# Designing a nanobody against ribosomal protein bS6, one question at a time

The target is small ribosomal subunit protein bS6 from Lentisphaera, and the sequence used may be one domain of it: MKKYDAIFILNDRKYEDGGEAFSKKVEEQIVSLGGSDVTVKNMGRKQFARAIGKRTSGLYLRFFLNLPEDKVSEFIESYRLDNTVLRTVVYNYEIPENAVTLDLNK

The binder is a nanobody of 116 residues, numbered sequentially along the chain rather than by an antibody scheme. Starting design: EVQLVESGGGQVETGGSLRLSCQASGSISSISNMAWFRQRPGKEREFVATIKIGSGSTTYGSSVKGRFTISRDNAKSTVYLQMNSLKPEDTAVYYCYALGGFPSSWGQGTQVTVSS

Here is the predicted structure of the unmutated complex.
Amino acid sequence: MKKYDAIFILNDRKYEDGGEAFSKKVEEQIVSLGGSDVTVKNMGRKQFARAIGKRTSGLYLRFFLNLPEDKVSEFIESYRLDNTVLRTVVYNYEIPENAVTLDLNK
Amino acid sequence: EVQLVESGGGQVETGGSLRLSCQASGSISSISNMAWFRQRPGKEREFVATIKIGSGSTTYGSSVKGRFTISRDNAKSTVYLQMNSLKPEDTAVYYCYALGGFPSSWGQGTQVTVSS
Repeated sequence: MKKYDAIFILNDRKYEDGGEAFSKKVEEQIVSLGGSDVTVKNMGRKQFARAIGKRTSGLYLRFFLNLPEDKVSEFIESYRLDNTVLRTVVYNYEIPENAVTLDLNK
Repeated sequence: EVQLVESGGGQVETGGSLRLSCQASGSISSISNMAWFRQRPGKEREFVATIKIGSGSTTYGSSVKGRFTISRDNAKSTVYLQMNSLKPEDTAVYYCYALGGFPSSWGQGTQVTVSS
């Protein structure tokens, strides 16, 4: 079990509830993979410094979670084909030799 | 608030069986998943089993798959962990976890001791 910080950037036009239902689905997916201690921070709508495709803004959701290390790839892959998810970035706080470059957008 | 009450822990011989229970009470409508974790002596807490409350879909940790079964009784807001073919390595504090629990997602734990 390791600690992760995951940031999702959503197409805000697809999420009239501000991402609440999506957040619950992500939490459920984390626990279904054997995760725990999920905290969700809804960071709201933010303008991009540079457009992502045709989008100039998005809805930012940040998750703090525990997850088995061998389930991280499966977690990320769950959203690869979801075209309403503009970006997913996962940061590990407890792997000094495998630091992941964070894809930071405003 | 959500409160988790665990029961069924105890001492059992190798090869034996135990059934753990975890009853959720309070504002339980927000609970979508319940799970069992355990902490063996000197180890980090590890995943044992999880169940989606709505669908009944289950997932197991590799060390317990085929020996342990998680189940639910939604009318009683209770999940169970049936533990069969117990080994000394299963000796641990077993914790109930509920996604959506508040102020804490965790039960207080129940000790399981498997003797030779």

## The site

The nanobody sits on the end of a target helix and the loop after it. The helix offers two acids, Glu27 and Glu28, then greasy Val31 and small, polar Ser32. The loop adds Gly34, Ser36 and Asp37.

On the binder, CDR1 residues Ser32 and Asn33 meet Glu28, Val31 and Ser32 of the target. Thr50 and Thr59 in CDR2 meet Ser32. In CDR3, Tyr97 and Leu99 cover Val31 and its neighbours. Framework residues Phe37, Phe47 and Trp106 rest on the loop.

Each design below changes two or three residues of the baseline, the best design so far, and replaces it only if the modelled interaction improves. Structures and outcomes alike are computed, not measured: a structure prediction model scores each variant's interface, and that score is all "stronger" and "weaker" refer to.

## Y97S + L99K

Tyr97 packs on target Val31 and Ser36, and its side chain hydrogen-bonds to the backbone of Asp37. Leu99 packs on Glu27, Glu28 and Val31. Can a small serine and a charged lysine do these jobs?

Result: the modelled interaction gets much weaker, and the baseline stays. The model no longer settles on a pose it trusts, so new contacts can't be read. Lysine could attract the glutamates, but that probably doesn't repay the loss of a large ring and a greasy side chain.

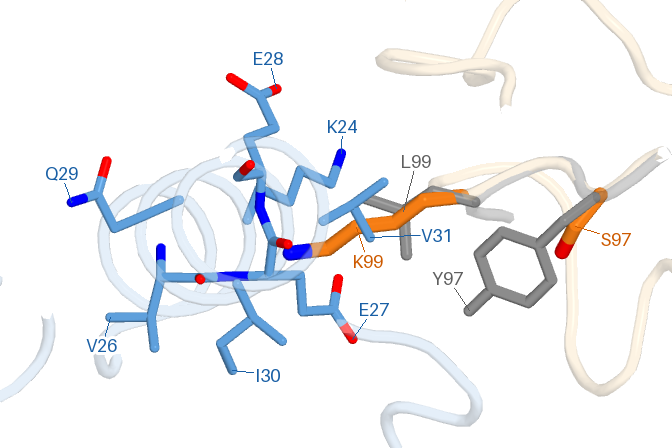
Y97S and L99K laid onto the baseline's pose, old side chains gray and new ones orange, with target residues including Glu27, Glu28 and Val31 in blue. Here and below, any dashes link polar atoms that lie close in one sampled model; some don't hold up in repeat predictions, and the text doesn't count them.

## N33Q + K52I

Asn33 in CDR1 packs on target Val31 and hydrogen-bonds to Ser32, while Lys52 in CDR2 only grazes Ser32. What do a longer amide and a greasy side chain bring?

Result: the modelled interaction gets stronger, so both mutations carry forward in a new baseline. Gln33 keeps the old contacts and also packs on Glu28; Ile52 grazes Glu28 and Ser32. Glutamine's extra length plausibly explains the added reach, though the two mutations can't be credited separately.

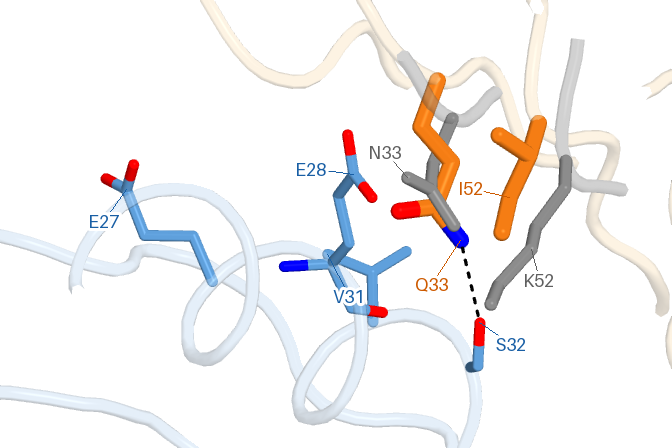
N33Q and K52I beside target Glu27, Glu28, Val31 and Ser32.

## T50N + L99R

Thr50 in CDR2 packs on target Ser32, and Leu99 covers Glu27, Glu28 and Val31. Would a larger polar residue and a positive charge suit these spots?

Result: much weaker in the model, with no dependable placement of the binder. The baseline is kept. Arginine has charge to offer the glutamates but is a poor match for greasy Val31, a likely part of the cost.

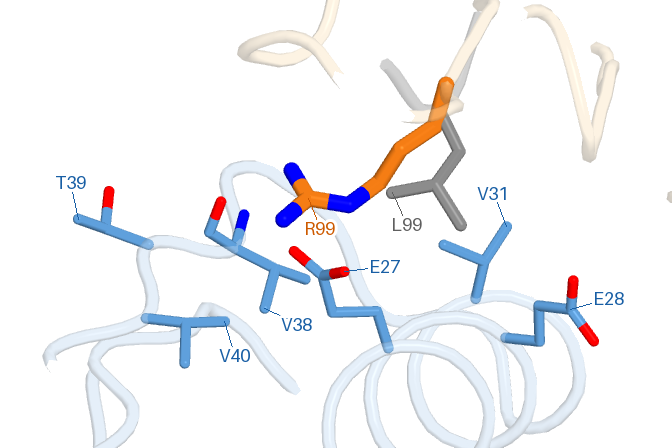
L99R laid onto the baseline's pose, near target Glu27, Glu28 and Val31.

## I52L + Y97R

Ile52 grazes target Glu28 and Ser32. Tyr97 packs on Val31 and Ser36 and bonds to the backbone of Asp37. Can leucine and arginine stand in?

Result: the baseline holds, because the modelled interaction becomes much weaker and the pose can't be trusted. Arginine could be drawn to Asp37, but it lacks tyrosine's aromatic ring, which may matter more here.

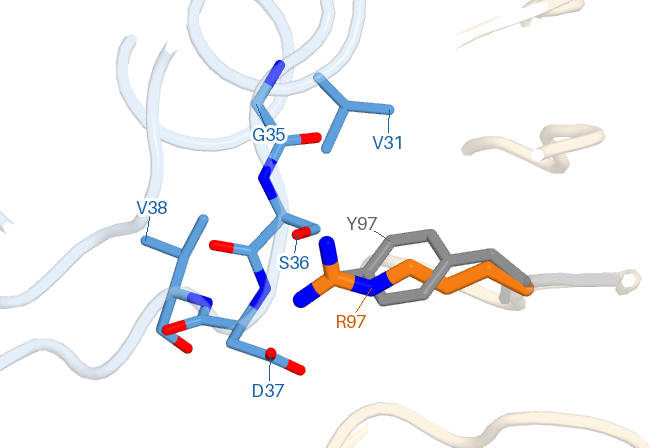
Y97R laid onto the baseline's pose, near target Val31, Ser36 and Asp37.

## T50P + T59R

Both threonines face target Ser32: Thr50 packs on it and Thr59 grazes it. Is there room for a rigid proline and a long arginine?

Result: a much weaker modelled interaction, without a reliable pose, leaves the baseline in place. Proline's stiffness and arginine's bulk are both plausible causes, and this design can't separate them.

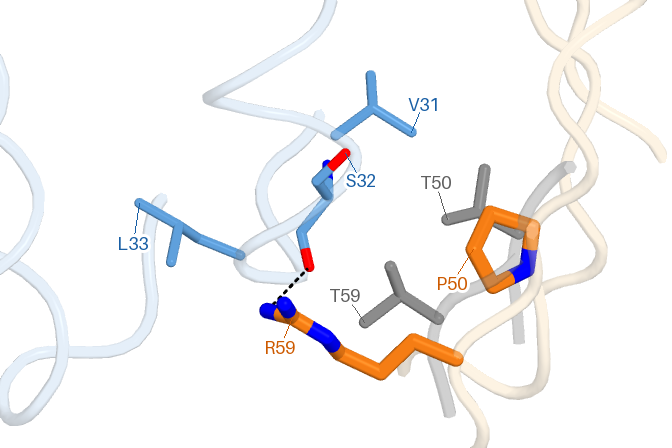
T50P and T59R beside target Val31, Ser32 and Leu33.

## Q33W + T50D + T59N

Gln33 packs on target Glu28 and Val31 and hydrogen-bonds to Ser32; Thr50 and Thr59 sit by that same serine. What happens with a big ring, an acid and an amide?

Result: the model's confidence in the pose collapses and the predicted interaction is much weaker, so the baseline stands. Aspartate adds negative charge close to Glu27 and Glu28, where repulsion is likely, but three mutations share the blame.

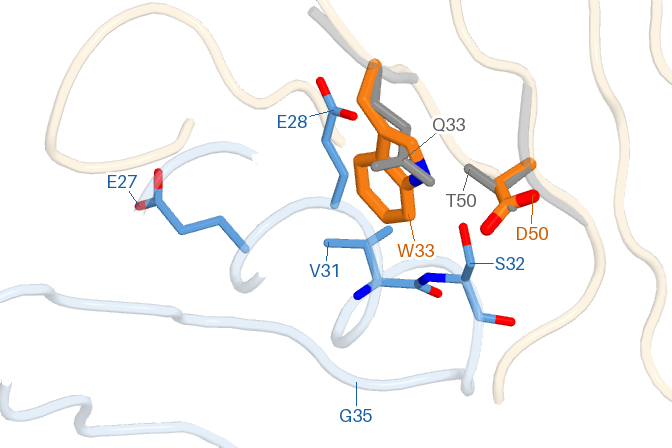
Q33W and T50D laid onto the baseline's pose, near target Glu27, Glu28, Val31 and Ser32.

## Y97S + L99M

Tyr97 and Leu99 still make their contacts around target Val31. If position 99 stays greasy, as methionine, can position 97 shrink to serine?

Result: the baseline is unchanged, as the modelled interaction again gets much weaker and no convincing pose emerges. Methionine preserves the greasy character, so the lost tyrosine ring is one likely cause, though methionine's different shape can't be excluded.

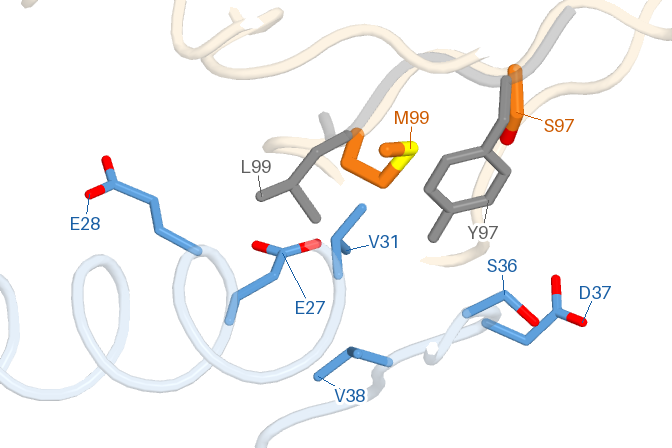
Y97S and L99M beside target residues including Glu28, Val31, Ser36 and Asp37.

## A35L + L99Y

Ala35 in CDR1 grazes target Val31, and Leu99 packs on Val31, Glu27 and Glu28. Can the binder fill this area with larger side chains?

Result: much weaker in the model, which finds no pose it can support; the baseline remains. Both replacements are bulkier than the originals, so crowding is a reasonable guess.

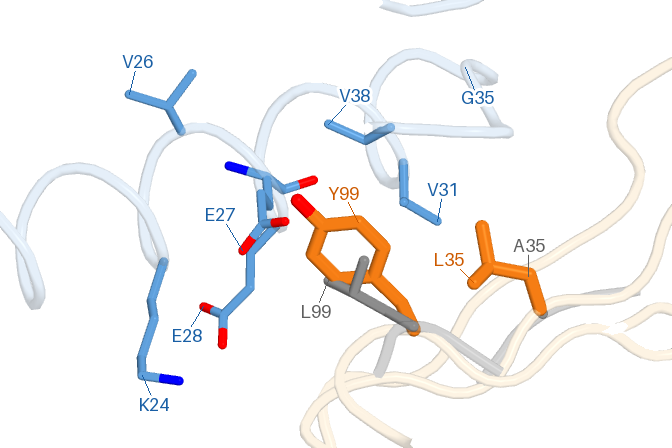
A35L and L99Y laid onto the baseline's pose, near target residues including Glu27, Glu28 and Val31.

## Q33Y + Y97N

Gln33 touches target Glu28, Val31 and Ser32, and Tyr97 touches Val31, Ser36 and Asp37. Does it work to put the tyrosine at 33 and a small amide at 97?

Result: the modelled interaction gets weaker, and the baseline stays. Tyr33 does well by itself, hydrogen-bonding to Glu27 and packing on Glu27, Glu28 and Val31. But Asn97 holds nothing steadily, and Leu99 loses Glu28 and Val31. The gains at 33 probably don't repay the contacts lost in CDR3.

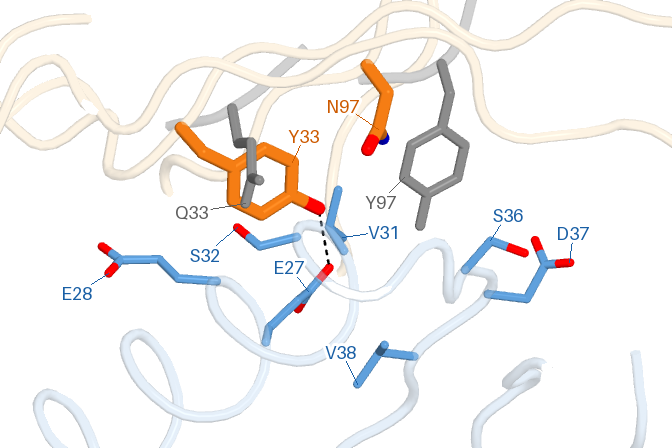
Q33Y and Y97N beside target residues including Glu27, Glu28, Val31 and Asp37.

## A35G + L99V

Ala35 grazes target Val31, and Leu99 packs on Glu27, Glu28 and Val31. Can both side chains be trimmed slightly?

Result: weaker, so the baseline is retained. The binder takes a different pose, in which Val99 packs on target Gln29 and Tyr79 and Gly35 touches nothing steadily. Valine is shorter than leucine and may not hold the original spot as well, but glycine could also contribute.

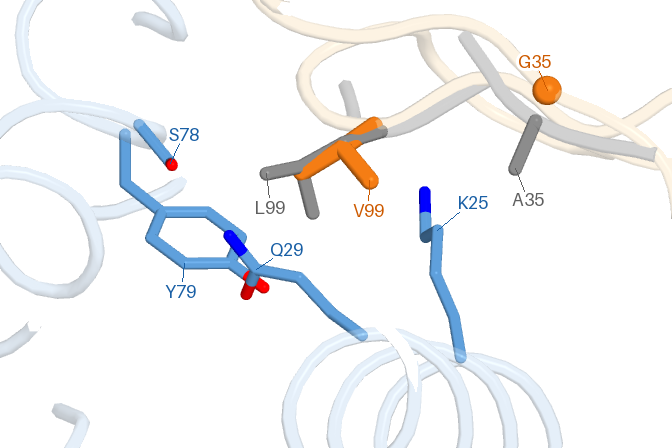
A35G and L99V in the new pose, with the old binder laid onto it, near target Lys25, Gln29, Ser78 and Tyr79.

## Y97H + L99I

Tyr97 and Leu99 keep their usual partners, from target Glu27 to Asp37. Are closer relatives, a smaller aromatic ring and a rearranged greasy side chain, good enough?

Result: the model loses its grip on the pose and predicts a much weaker interaction. The baseline stays. Histidine is smaller than tyrosine and has no hydroxyl, which may be part of the reason.

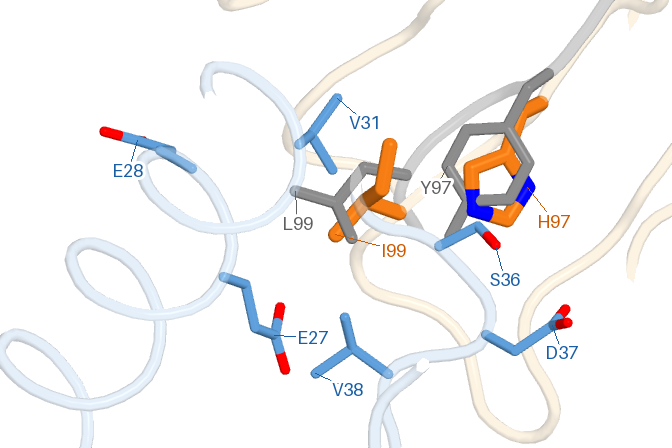
Y97H and L99I beside target residues including Glu27, Glu28, Val31 and Asp37.

## S32R + A35S + Y97I

The binder's Ser32 hydrogen-bonds to target Glu28, Ala35 grazes Val31, and Tyr97 packs on Val31 and Ser36 and bonds to Asp37. What do a positive charge, a small hydroxyl and a greasy side chain do together?

Result: much weaker, with no trustworthy pose, and the baseline is kept. Arginine's charge should suit Glu28, so the likelier cost is isoleucine, which has neither a ring nor a hydroxyl. The trio leaves that unproven.

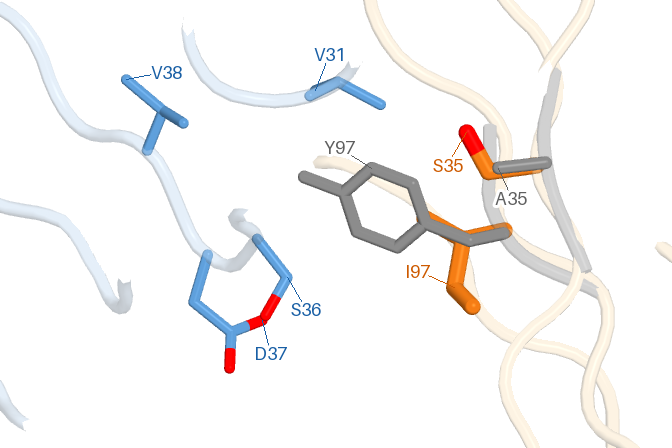
A35S and Y97I laid onto the baseline's pose, near target Val31, Ser36, Asp37 and Val38.

## A35I + L99P

Ala35 grazes target Val31, beside Leu99 with its packing on Glu27, Glu28 and Val31. Will the site take a bulkier residue at 35 and a rigid one at 99?

Result: the baseline survives; the modelled interaction is much weaker and its geometry unreliable. Proline is stiff and lacks leucine's reach, a plausible cause alongside the extra bulk at 35.

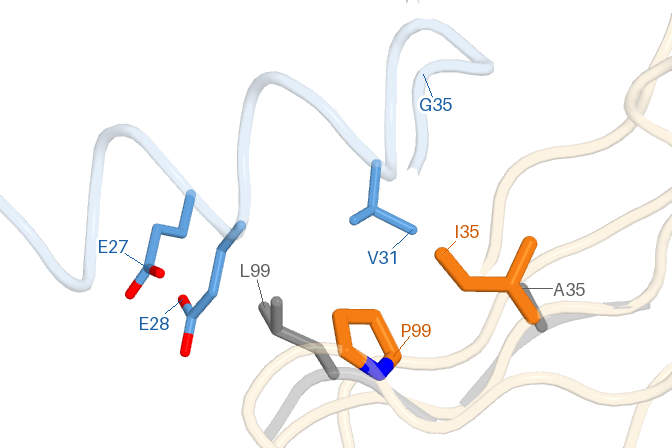
A35I and L99P laid onto the baseline's pose, near target Glu27, Glu28, Val31 and Gly35.

## S32R + G101Y + P103G

The binder's Ser32 hydrogen-bonds to target Glu28, while Gly101 and Pro103 in CDR3 have no steady contact. What do a positive charge, an aromatic ring and a flexible glycine add?

Result: the modelled interaction gets stronger, and all three mutations join the baseline. Arg32 forms salt bridges with Glu27 and Glu28, packs on Lys24 and hydrogen-bonds to its backbone, despite the like charge nearby. Tyr101 packs on Lys24 and its own backbone bonds there too. Gly103 touches nothing, and Leu99 lets go of Val31. Opposite charges at 32 likely help, but the credit is shared.

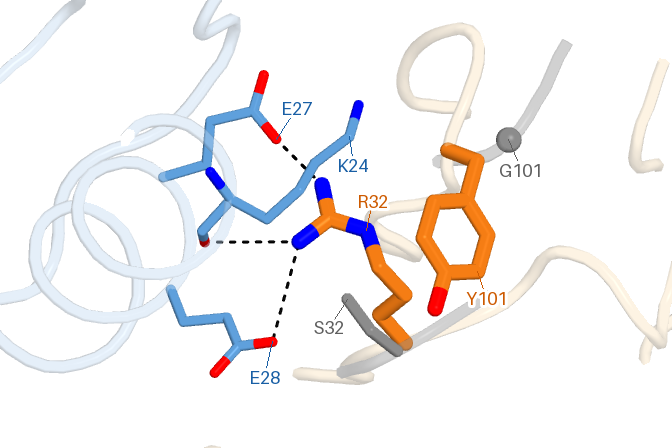
S32R and G101Y beside target Lys24, Glu27 and Glu28.

## Q33E + L99I

Gln33 packs on target Glu28 and Val31, bonds to Ser32, and reaches the backbone of Glu28. Leu99 now packs on Glu27 and Glu28. Can an acid replace the amide while isoleucine replaces leucine?

Result: a much weaker modelled interaction and no confident placement, so the baseline stays. Glutamate probably suffers repulsion from the target's two acids, though isoleucine may also cost something.

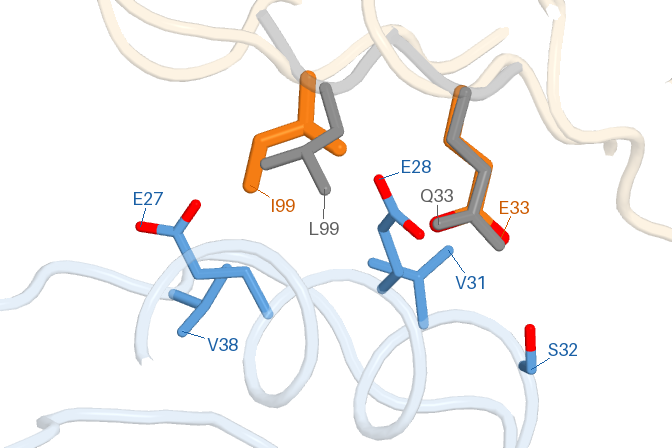
Q33E and L99I laid onto the baseline's pose, near target residues including Glu27, Glu28, Val31 and Ser32.

## G54S + G100L

Gly54 in CDR2 and Gly100 in CDR3 have no steady contact with the target. Can side chains at these positions matter?

Result: the modelled interaction gets stronger, and both mutations enter the baseline. Neither new residue touches the target steadily. Elsewhere, Phe37 packs on Met1, Leu99 regains Val31 and Tyr101 hydrogen-bonds to Glu20, while Gln33 loses Glu28. The effect looks indirect, and the contacts don't show how it arises.

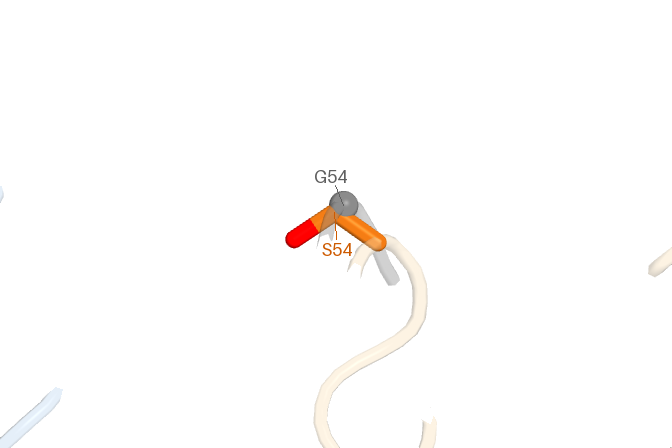
G54S, with no target residue close enough to be drawn.

## Y97Q + L99R + S104N

Tyr97 and Leu99 again cover target Val31 and its neighbours, and Ser104 grazes Asp37. Can three polar or charged side chains replace them?

Result: much weaker, the pose no longer credible, and the baseline is untouched. The swap strips a ring and a greasy side chain from around Val31, which probably hurts.

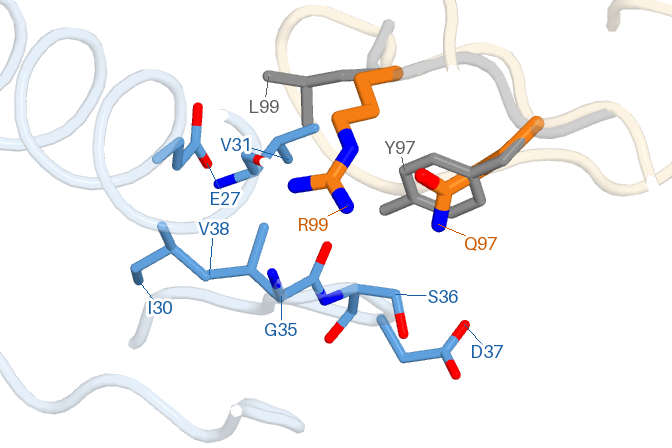
Y97Q and L99R laid onto the baseline's pose, near target residues including Glu27, Val31, Ser36 and Asp37.

## T50S + F102L

Thr50 packs on target Ser32, and Phe102 in CDR3 grazes Lys24. Does losing a methyl group at 50 and a ring at 102 matter?

Result: the modelled interaction is about the same, so the baseline stays. Ser50 only grazes Val31 and Ser32, but Thr59 now packs on Ser32; Leu102 still grazes Lys24. Serine remains small and keeps the hydroxyl, which may be why little changes.

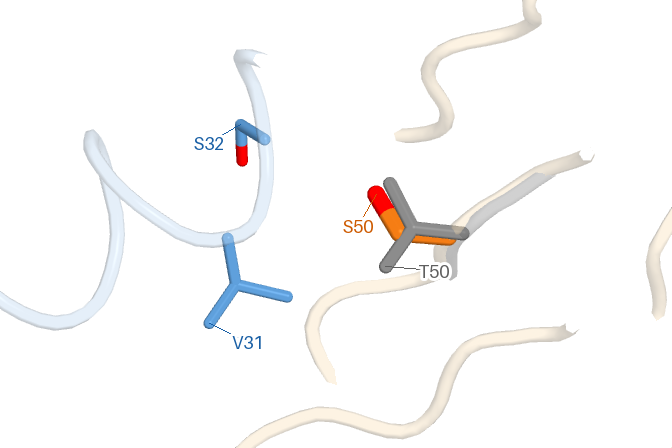
T50S beside target Val31 and Ser32.

## Q33R + Y101G

Gln33 packs on target Val31 and hydrogen-bonds to Ser32. Tyr101 bonds to Glu20, packs on Lys24 and makes a backbone hydrogen bond there. Can a charge at 33 offset a missing side chain at 101?

Result: the modelled interaction gets much weaker, and the baseline stays. Arg33 gains a salt bridge with Glu28 and packs on Val31 and Ser32. Gly101 keeps only the backbone bond to Lys24. Losing the tyrosine side chain probably hurts, but these contacts don't fully explain so large a drop.

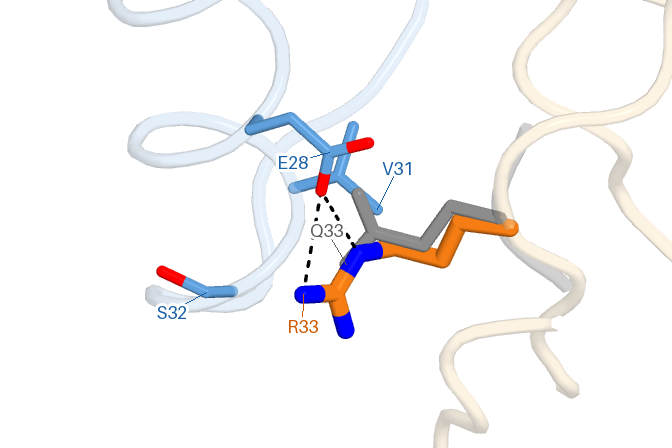
Q33R beside target Glu28, Val31 and Ser32.

## The final design

The best design overall is the baseline that includes G54S + G100L. It carries S32R, N33Q, K52I, G54S, G100L, G101Y and P103G, and its modelled interaction is much stronger than the starting design's. Final design: EVQLVESGGGQVETGGSLRLSCQASGSISSIRQMAWFRQRPGKEREFVATIIISSGSTTYGSSVKGRFTISRDNAKSTVYLQMNSLKPEDTAVYYCYALLYFGSSWGQGTQVTVSS

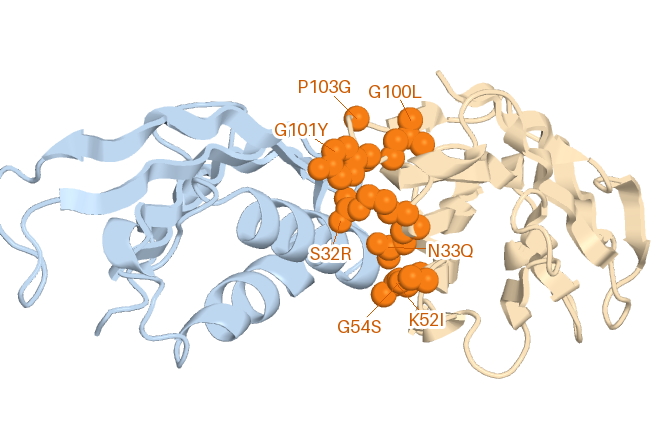
The whole final complex, target pale blue and binder pale orange, with the side chains that differ from the start as orange spheres.

## What this target wants from a binder

The predictions favor a greasy and aromatic core around target Val31, edged by polar and positive groups. Whether any of these designs really binds is unknown.

Leu99 and Tyr97 appear to carry that core. No replacement at either position improves the model, whether charged, polar or greasy. Every one arrives with another mutation, so the cost of each is unsettled, but keeping leucine at 99 and tyrosine at 97 is the favored choice.

In CDR1, position 32 suits arginine, which can pair with the target's acids, provided the rest of the interface is intact. Position 33 favors glutamine; tryptophan, tyrosine, glutamate and arginine all appear in weaker designs, though never alone. Ala35 is best left small and unchanged, with the same caveat.

In CDR2, position 50 wants a small hydroxyl residue, threonine or serine. Asparagine, aspartate and proline there all coincide with much weaker predictions. At 101, tyrosine is favored for its reach to Glu20 and Lys24. Phe37, Phe47 and Trp106 cover the loop but are never varied, so their importance is untested.

Things to avoid are extra negative charge facing Glu27 and Glu28, and trading the core for a salt bridge. Residues without contacts still deserve attention, since G54S + G100L helps in the model without touching the target.